The target was the competence protein TfoX from Bacillota, or possibly one domain of it, and the binder was a 121-residue nanobody. The binding site was a largely helical surface, bordered by loops and a strand, that mixed hydrophobic and charged side chains.

Target sequence: MGTPKNVAEELIAGVADVRIRAMMGEWLVYFREKMVGTIEDGHLYVTIVPAAEELLPNAVRQSPHAGAKPRLRVENVSDKAFLYALFAAMWEELPANRRKTLR

Starting nanobody: QVQLQESGGGLVQAGGSLRLSCAASGRTDSILLTGWFRQAPGKEREFVAAISSSGGYINYADSVKGRFTISRDNAKNTVYLQMNSLKPEDTAVYYCAAIVDSERPGRWQYWGQGTQVTVSS

The two are predicted to dock like this:
């Protein structure tokens, strides 16, 4: 189980404005500072929002691991223009990341 | 900015075919996805098909799968919708739209003016 760093990096290589952050051997995926999904067991999963459902109408709905909320699994990760468009389309529908202030 | 212009609509009998064109101009290098939508009288606009700028992503609404084919010619900045086996239920104004690379992320930022397709029984 898990996703090697080089596999995660290759998956998002060529997609602008994306960064990844390690999470227990897997990866959180951020686009323009909002979390769009995860890379788990070598697969890209995106948050279920209307934009993602529109662009991925046939995607498998799957929990990436036991106890996780269902996500859409993205099969076509080789088309980087598509991945960028997907993340860009989702952005307005995702919650803002900046509301977590630890005090 | 991006401008989109549809053409190719018209009147056709059920079972017939039409080919719609969506010609793009302006900042066409910013286009990531081009899609077709349609709006029948008294109904909400609905998704029909989309294609990525690379051509590697193609998606169809279930109601048109197997009958419609989306394609693109990047040299002409044009996306086509080949509509075969047309049914009266396909009667609508057809719009092309684009998702573009911009500082304000979003979807379907630019729209054409629409072209009427009428399928008679």
């Amino acid at each position: 189980m898990g996703t090697p760093k080089n596999v995660a990096e290759e998956l998002i290589a060529g997609v602008a404005d994306v960064r990844i952050r390690a999470m227990m051997g897997e990866w959180l995926v951020y686009f323009r500072e909002k979390m769009v999904g995860t890379i788990e067991d070598g697969h890209l999963y995106v948050t279920i929002v209307p934009a993602a459902e529109e662009l991925l109408p046939n995607a498998v709905r799957q929990s990436p691991h036991a106890g996780a909320k269902p996500r859409l699994r993205v099969e076509n990760v080789s088309d980087k223009a598509f991945l960028y468009a997907l993340f860009a389309a989702m952005w307005e529908e995702l919650p803002a990341n900046r509301r977590k202030t630890l005090r | 900015q991006v401008q989109l212009q549809e053409s190719g609509g018209g009147l056709v009998q059920a079972g017939g075919s039409l080919r719609l064109s969506c010609a793009a101009s302006g900042r066409t290098d910013s286009i990531l996805l081009t899609g077709w939508f349609r709006q029948a009288p008294g109904k909400e606009r609905e998704f029909v098909a989309a294609i990525s700028s690379s051509g590697g992503y193609i998606n169809y609404a279930d109601s048109v799968k197997g009958r419609f084919t989306i394609s693109r010619d990047n040299a002409k900045n044009t996306v086509y919708l080949q509509m075969n086996s047309l049914k009266p239920e396909d009667t609508a104004v057809y719009y092309c739209a684009a998702i573009v690379d911009s500082e304000r992320p979003g979807r379907w930022q630019y729209w054409g003016q629409g072209t009427q397709v009428t399928v008679s029984s």

All structures and outcomes were computed by comparing modelled interfaces, and none was measured. Residues are numbered sequentially along each chain, without an antibody numbering scheme. Each variant was built on the running best and compared with it.

## Variant 1: S54G

Ser54, in the binder's CDR2, hydrogen-bonded to target Asp79. With glycine there, predicted affinity was essentially unchanged, and the starting design remained the running best. Gly54 made no steady contact, while binder Ile99 gained one with target Leu55. The serine's bond appeared dispensable, perhaps because other CDR2 residues also held Asp79.

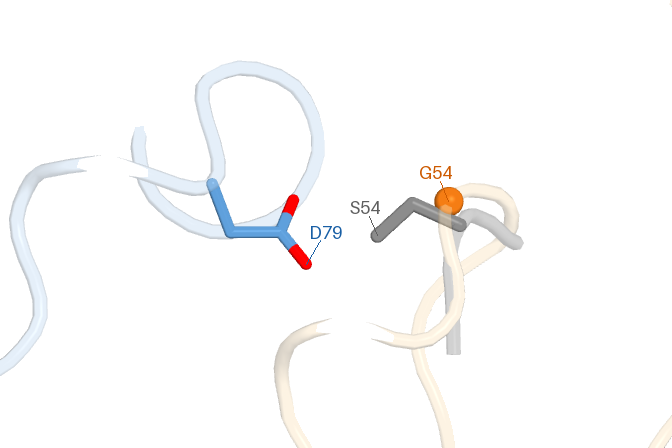
S54G beside target Asp79, with the old side chain in gray, the new in orange and target residues in blue. Throughout, dashed lines are the polar contacts of just the one model drawn; some don't hold up in repeat predictions, and the text doesn't count them.

## Variant 2: Y57N

Tyr57 of CDR2 lay against target Leu55 and Phe82, hydrogen-bonded to the Leu55 backbone, and bonded to Asp79 through its own backbone. Asparagine was expected to give a weaker binder and was dropped. Asn57 still engaged Asp79 and Phe82 but lost Leu55, probably being too short to reach it. Binder Gly56 also lost its bond to Asp79.

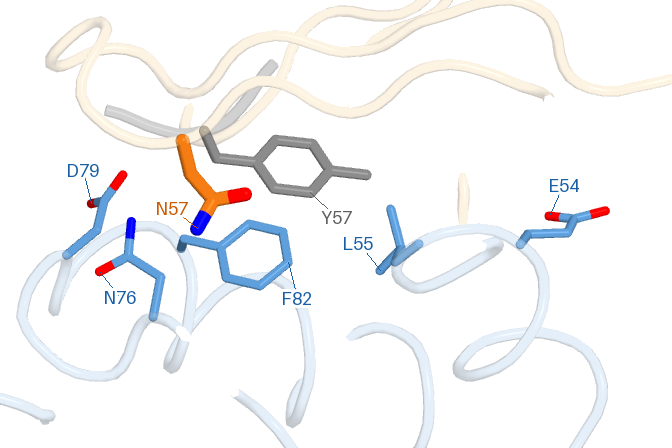
Y57N with target Leu55, Asp79 and Phe82.

## Variant 3: G56R/P105Y

The backbone of Gly56 in CDR2 bonded to target Asn76 and Asp79, while Pro105 in CDR3 nestled among target Phe31, Arg32, Ala88 and Trp91. Predicted affinity fell steeply, and the pair was discarded. No reliable pose emerged. Tyrosine may have overfilled the proline's niche, although the two substitutions could not be separated.

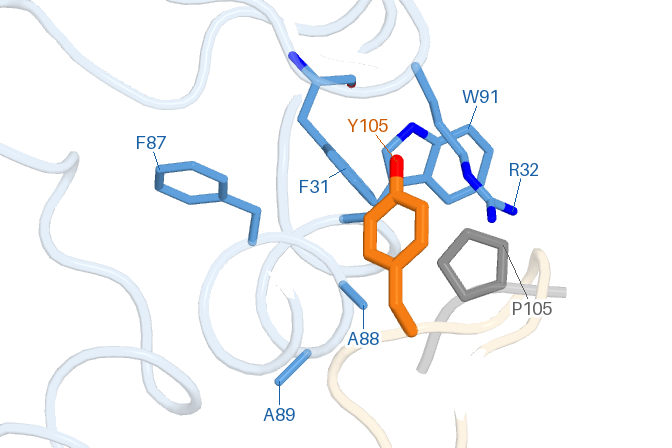
P105Y, laid onto the earlier pose, with target Phe31, Arg32, Ala88 and Trp91.

## Variant 4: P105Q/W108H

This variant changed Pro105 in its niche together with CDR3 Trp108, which touched and hydrogen-bonded to target Glu54. It was predicted to bind far worse and was rejected. The model could not place it with confidence. Losing proline's rigid, nonpolar ring or tryptophan's broad surface could each have contributed.

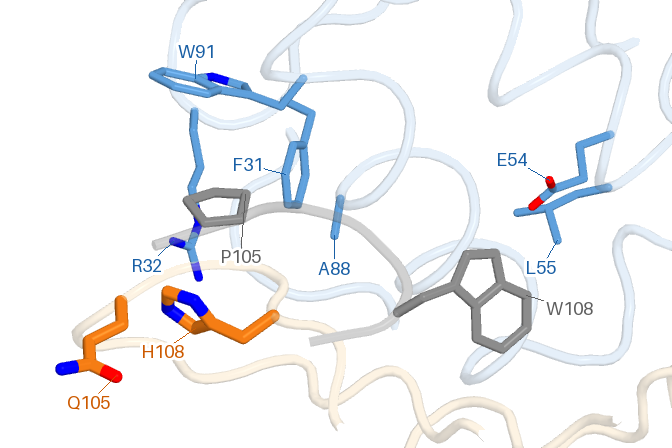
P105Q/W108H, laid onto the earlier pose, with target Phe31, Glu54, Ala88 and Trp91.

## Variant 5: S102V/R107K

In CDR3, Ser102 bonded through its backbone to target Arg32. Arg107 rested on target Ala51 and Ala89 and formed salt bridges with Glu54 and Glu93. Predicted affinity decreased, so neither substitution was kept. Val102 preserved the backbone bond and binder Leu32 gained target Ala81, but Lys107 retained only Ala89 and Glu93. The missing Glu54 bridge may have mattered, as may valine's branching within the loop.

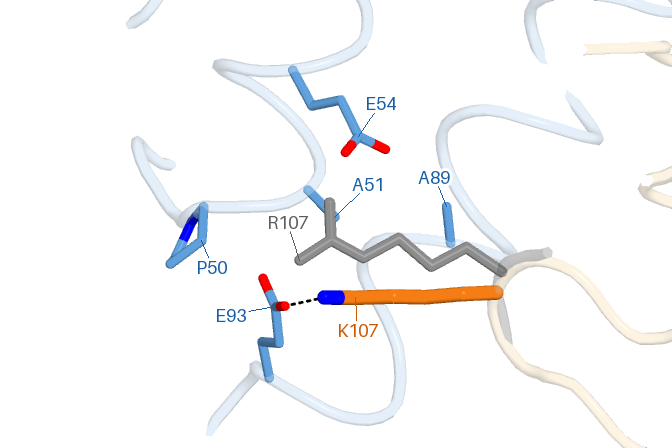
R107K with target Ala51, Glu54, Ala89 and Glu93.

## Variant 6: Y57Q/G106S

Tyr57, the contact for target Leu55, Asp79 and Phe82, was replaced along with CDR3 Gly106, which shared a backbone-to-backbone hydrogen bond with target Ala88. The variant was predicted to bind worse and was set aside. Gln57 kept only Phe82, and Ser106 merely grazed target Glu54. The nanobody shifted, gaining contacts at target Pro57 and Asn58 while its CDR1 lost some at Tyr84 and Ala85. Either substitution might have loosened the original pose.

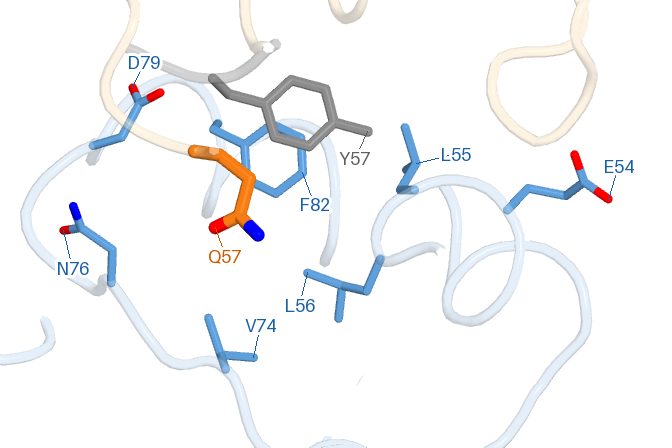
Y57Q with target Leu55, Asp79 and Phe82.

## Variant 7: G56L

Gly56, whose backbone bonded to target Asn76 and Asp79, became leucine. Predicted affinity held about level, and the running best stayed the same. Leu56 leaned on Asp79 in place of those bonds. Binder Leu32 gained target Ala81, and Pro105 lost target Phe31. Position 56 apparently had room for a side chain, which made P105Y the likelier problem in variant 3.

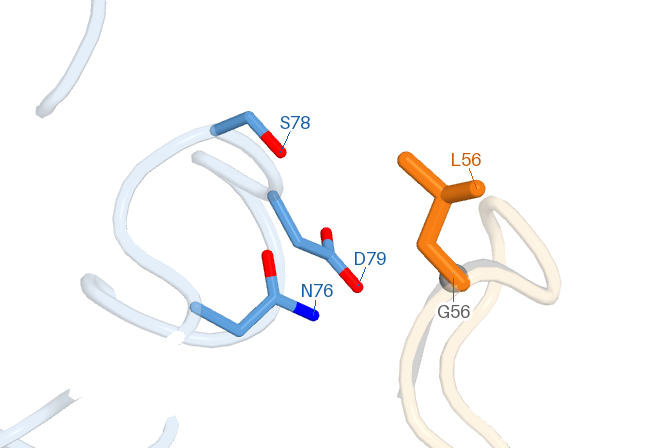
G56L with target Asn76, Ser78 and Asp79.

## Variant 8: Y57W/G106P

These substitutions removed the tyrosine on target Leu55 and Phe82 and the glycine bonded to Ala88. A much weaker binder was expected, and it went no further. Its pose was uncertain. Proline lacks a backbone NH and restricts loop shape, while tryptophan is bulkier than tyrosine and has no hydroxyl, so either could have been responsible.

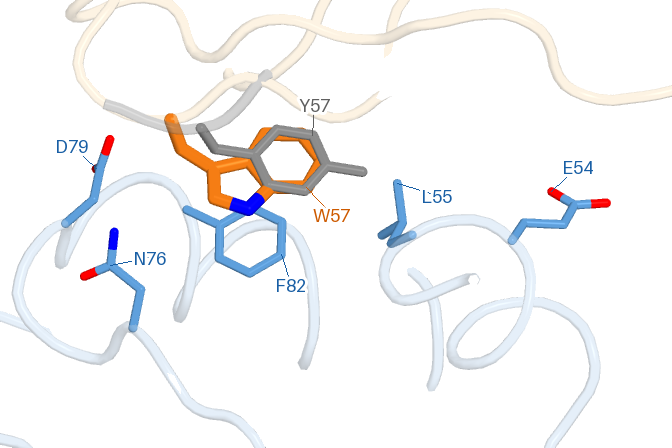
Y57W with target Leu55, Asp79 and Phe82.

## Variant 9: L33P/G106L

Leu33 of CDR1 covered a hydrophobic patch of target Leu55, Phe82 and Ala85, and Gly106 met the Ala88 backbone. Predicted affinity decreased sharply, and the pair was abandoned. No dependable complex was obtained. Proline may have distorted CDR1, or leucine may have crowded the close approach to the target helix.

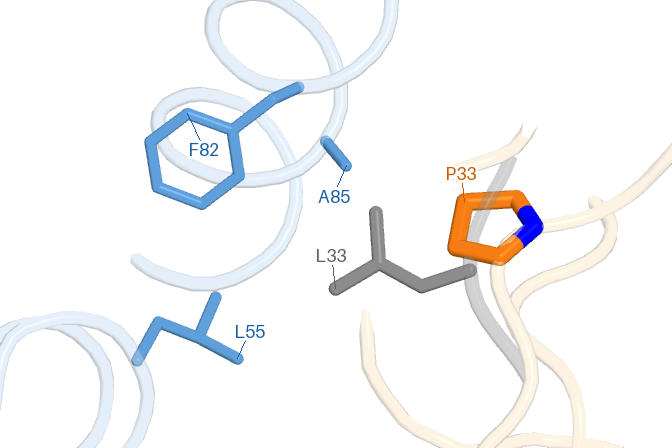
L33P, laid onto the earlier pose, with target Leu55, Phe82 and Ala85.

## Variant 10: R104H

Arg104 of CDR3 only brushed target Arg32. With histidine, predicted affinity rose, and this variant became the running best. His104 settled against target Trp91. That contact, or the removal of a positive charge near Arg32, could explain the gain. It came even though binder Leu33 lost target Phe82, and Ser52 and Gly56 lost bonds to Asp79.

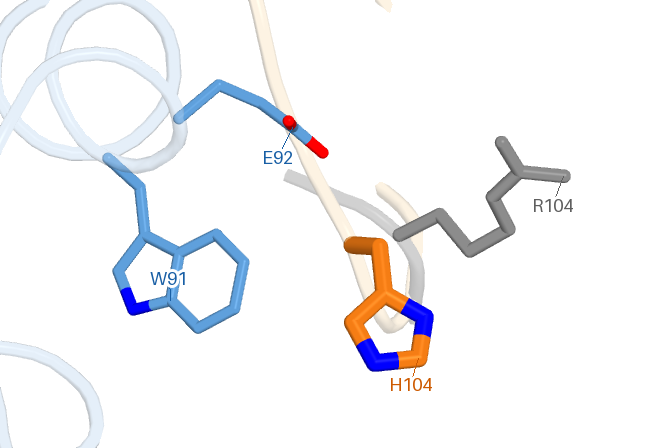
R104H with target Trp91 and Glu92.

## Variant 11: N59F

Asn59 of CDR2 hydrogen-bonded to the backbone of target Glu54 and touched Pro57. The phenylalanine variant was predicted to bind much worse and was not retained. It yielded no trustworthy pose. A large ring unable to form that bond probably suited this edge of the site poorly.

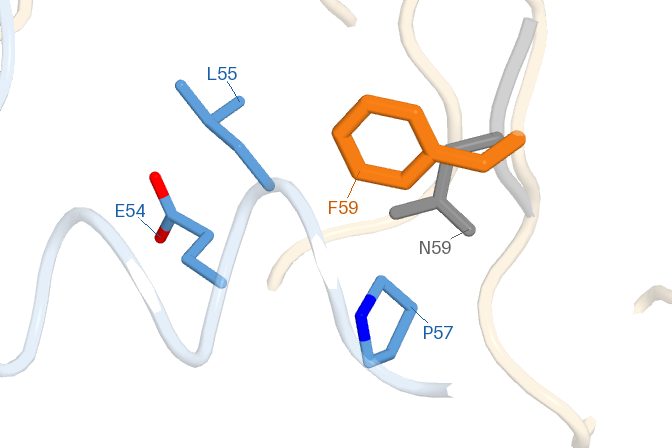
N59F, laid onto the earlier pose, with target Glu54, Leu55 and Pro57.

## Variant 12: Y57V/E103D

Tyr57 still engaged target Leu55 and Phe82, whereas CDR3 Glu103 now scarcely reached target Arg32. Predicted affinity fell a long way, leaving the running best in place. The binding mode was unresolved. Loss of tyrosine's ring and reach was a plausible cause, consistent with Y57N, although E103D was never tested alone.

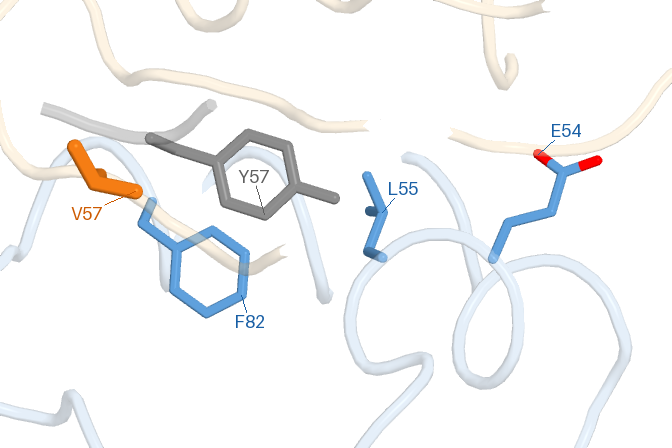
Y57V with target Glu54, Leu55 and Phe82.

## Variant 13: G56Y/P105L

In the running best, Gly56 made only glancing contact with target Asp79, and Pro105 sat against Ala88 and Trp91. The variant was expected to be a far weaker binder and was discarded. It could not be positioned reliably. Since position 56 had tolerated leucine, suspicion again fell on replacing Pro105, though Tyr56 was not cleared.

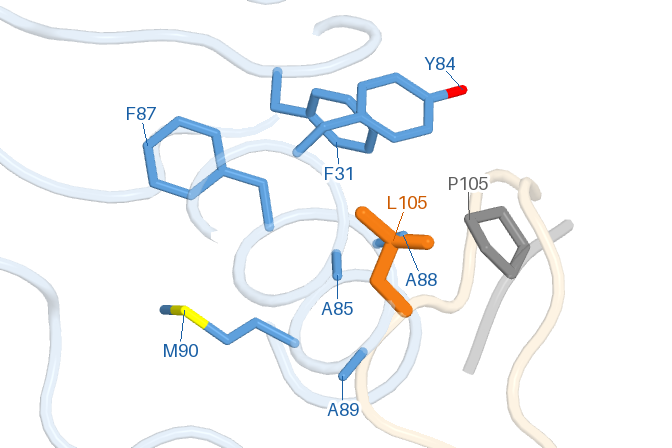
P105L, laid onto the earlier pose, with target Phe31, Tyr84 and Ala88.

## Variant 14: Y57F/R107L

Tyr57 bonded to the target Leu55 backbone. Arg107 bridged target Glu54 and Glu93 while lying on Pro50, Ala51 and Ala89. A large decrease in predicted affinity ruled this pair out. No convincing pose was found. Removing both a hydroxyl and a positive charge probably cost polar anchors in two loops at once.

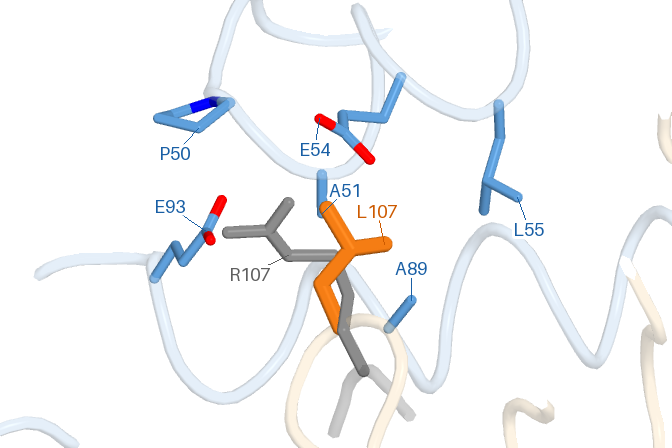
R107L with target Ala51, Glu54, Ala89 and Glu93.

## Variant 15: D101K/H104V

CDR3 Asp101 formed a salt bridge with target Arg32 and both touched and hydrogen-bonded to Tyr84, while His104 rested on Trp91. Predicted affinity increased, making this the new running best. Lys101 kept only the packing on Tyr84, and Val104 barely reached Arg32, so the local contacts did not explain the gain. Better seating elsewhere may have helped: binder Leu32, Leu33 and Ser52 gained target Ala81, Phe82 and Asp79, respectively, although Arg107 lost Pro50.

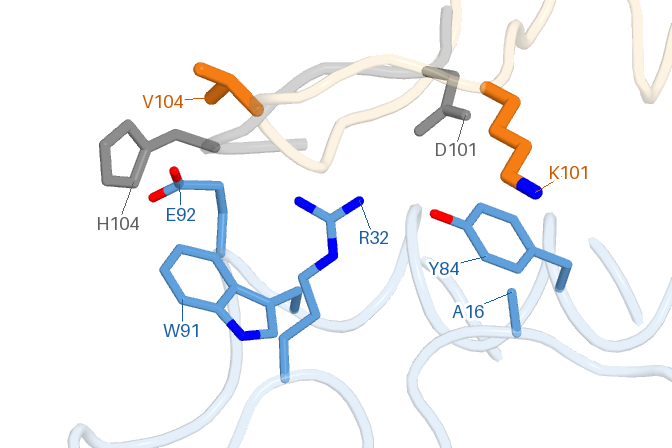
D101K/H104V with target Arg32, Tyr84 and Trp91.

## Variant 16: L32K/R107K

Leu32 of CDR1 touched target Ala81, Tyr84 and Ala85. Arg107 contacted Ala51 and Ala89 and bridged Glu54 and Glu93. This variant was expected to be a stronger binder and was carried forward. Lys32 kept Ala81 and Tyr84, probably through its long hydrocarbon stem. Lys107 kept Ala89 and, unlike in variant 5, both salt bridges, suggesting that lysine's suitability depended on context. Binder Ser52 gained target Phe82 as Leu33 lost it, and Lys101 reached Ala16. Neither substitution could be credited alone.

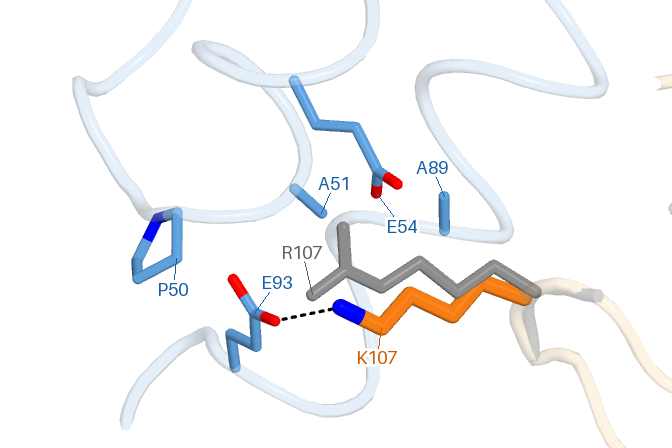
R107K with target Ala51, Glu54, Ala89 and Glu93.

## The design and its target

The best design overall was variant 16, which differed from the start by L32K/D101K/R104V/R107K. It was predicted to bind far better than the starting nanobody, with a confidently modelled interface.

Final sequence: QVQLQESGGGLVQAGGSLRLSCAASGRTDSIKLTGWFRQAPGKEREFVAAISSSGGYINYADSVKGRFTISRDNAKNTVYLQMNSLKPEDTAVYYCAAIVKSEVPGKWQYWGQGTQVTVSS

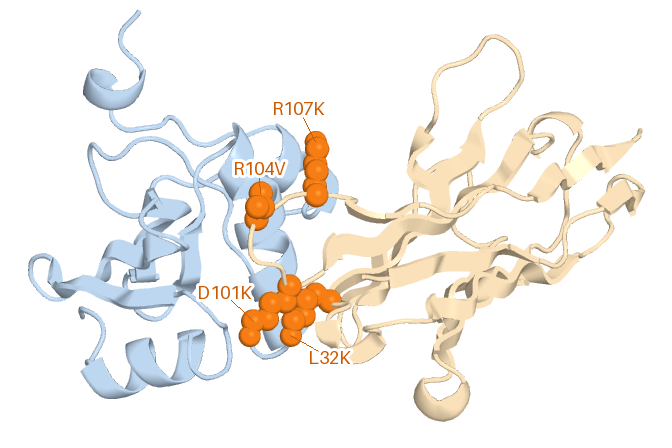
The final complex, with the target in pale blue, the binder in pale orange and the changed side chains as orange spheres.

The predictions favored tyrosine at binder position 57, spanning target Leu55 and Phe82, beside CDR2 hydrogen bonds to Asp79. They also favored hydrophobic Leu33 on target Leu55 and Ala85, and the small, polar Asn59 beside target Pro57. In CDR3, the preferred pattern was compact Pro105 against target Phe31, Arg32, Ala88 and Trp91, followed by Gly106 and a positive residue at 107 reaching both Glu54 and Glu93. Lysines at 32 and 101 were accommodated against target Tyr84, the better designs had histidine or valine instead of arginine at 104, and positions 54 and 56 showed some tolerance.

The substitutions to avoid, according to the predictions, were a shorter residue at 57 and a bulky aromatic at 59. Replacing Leu33, Pro105, Gly106 or Trp108, or removing the charge at 107, also looked risky, although that evidence came only from paired substitutions.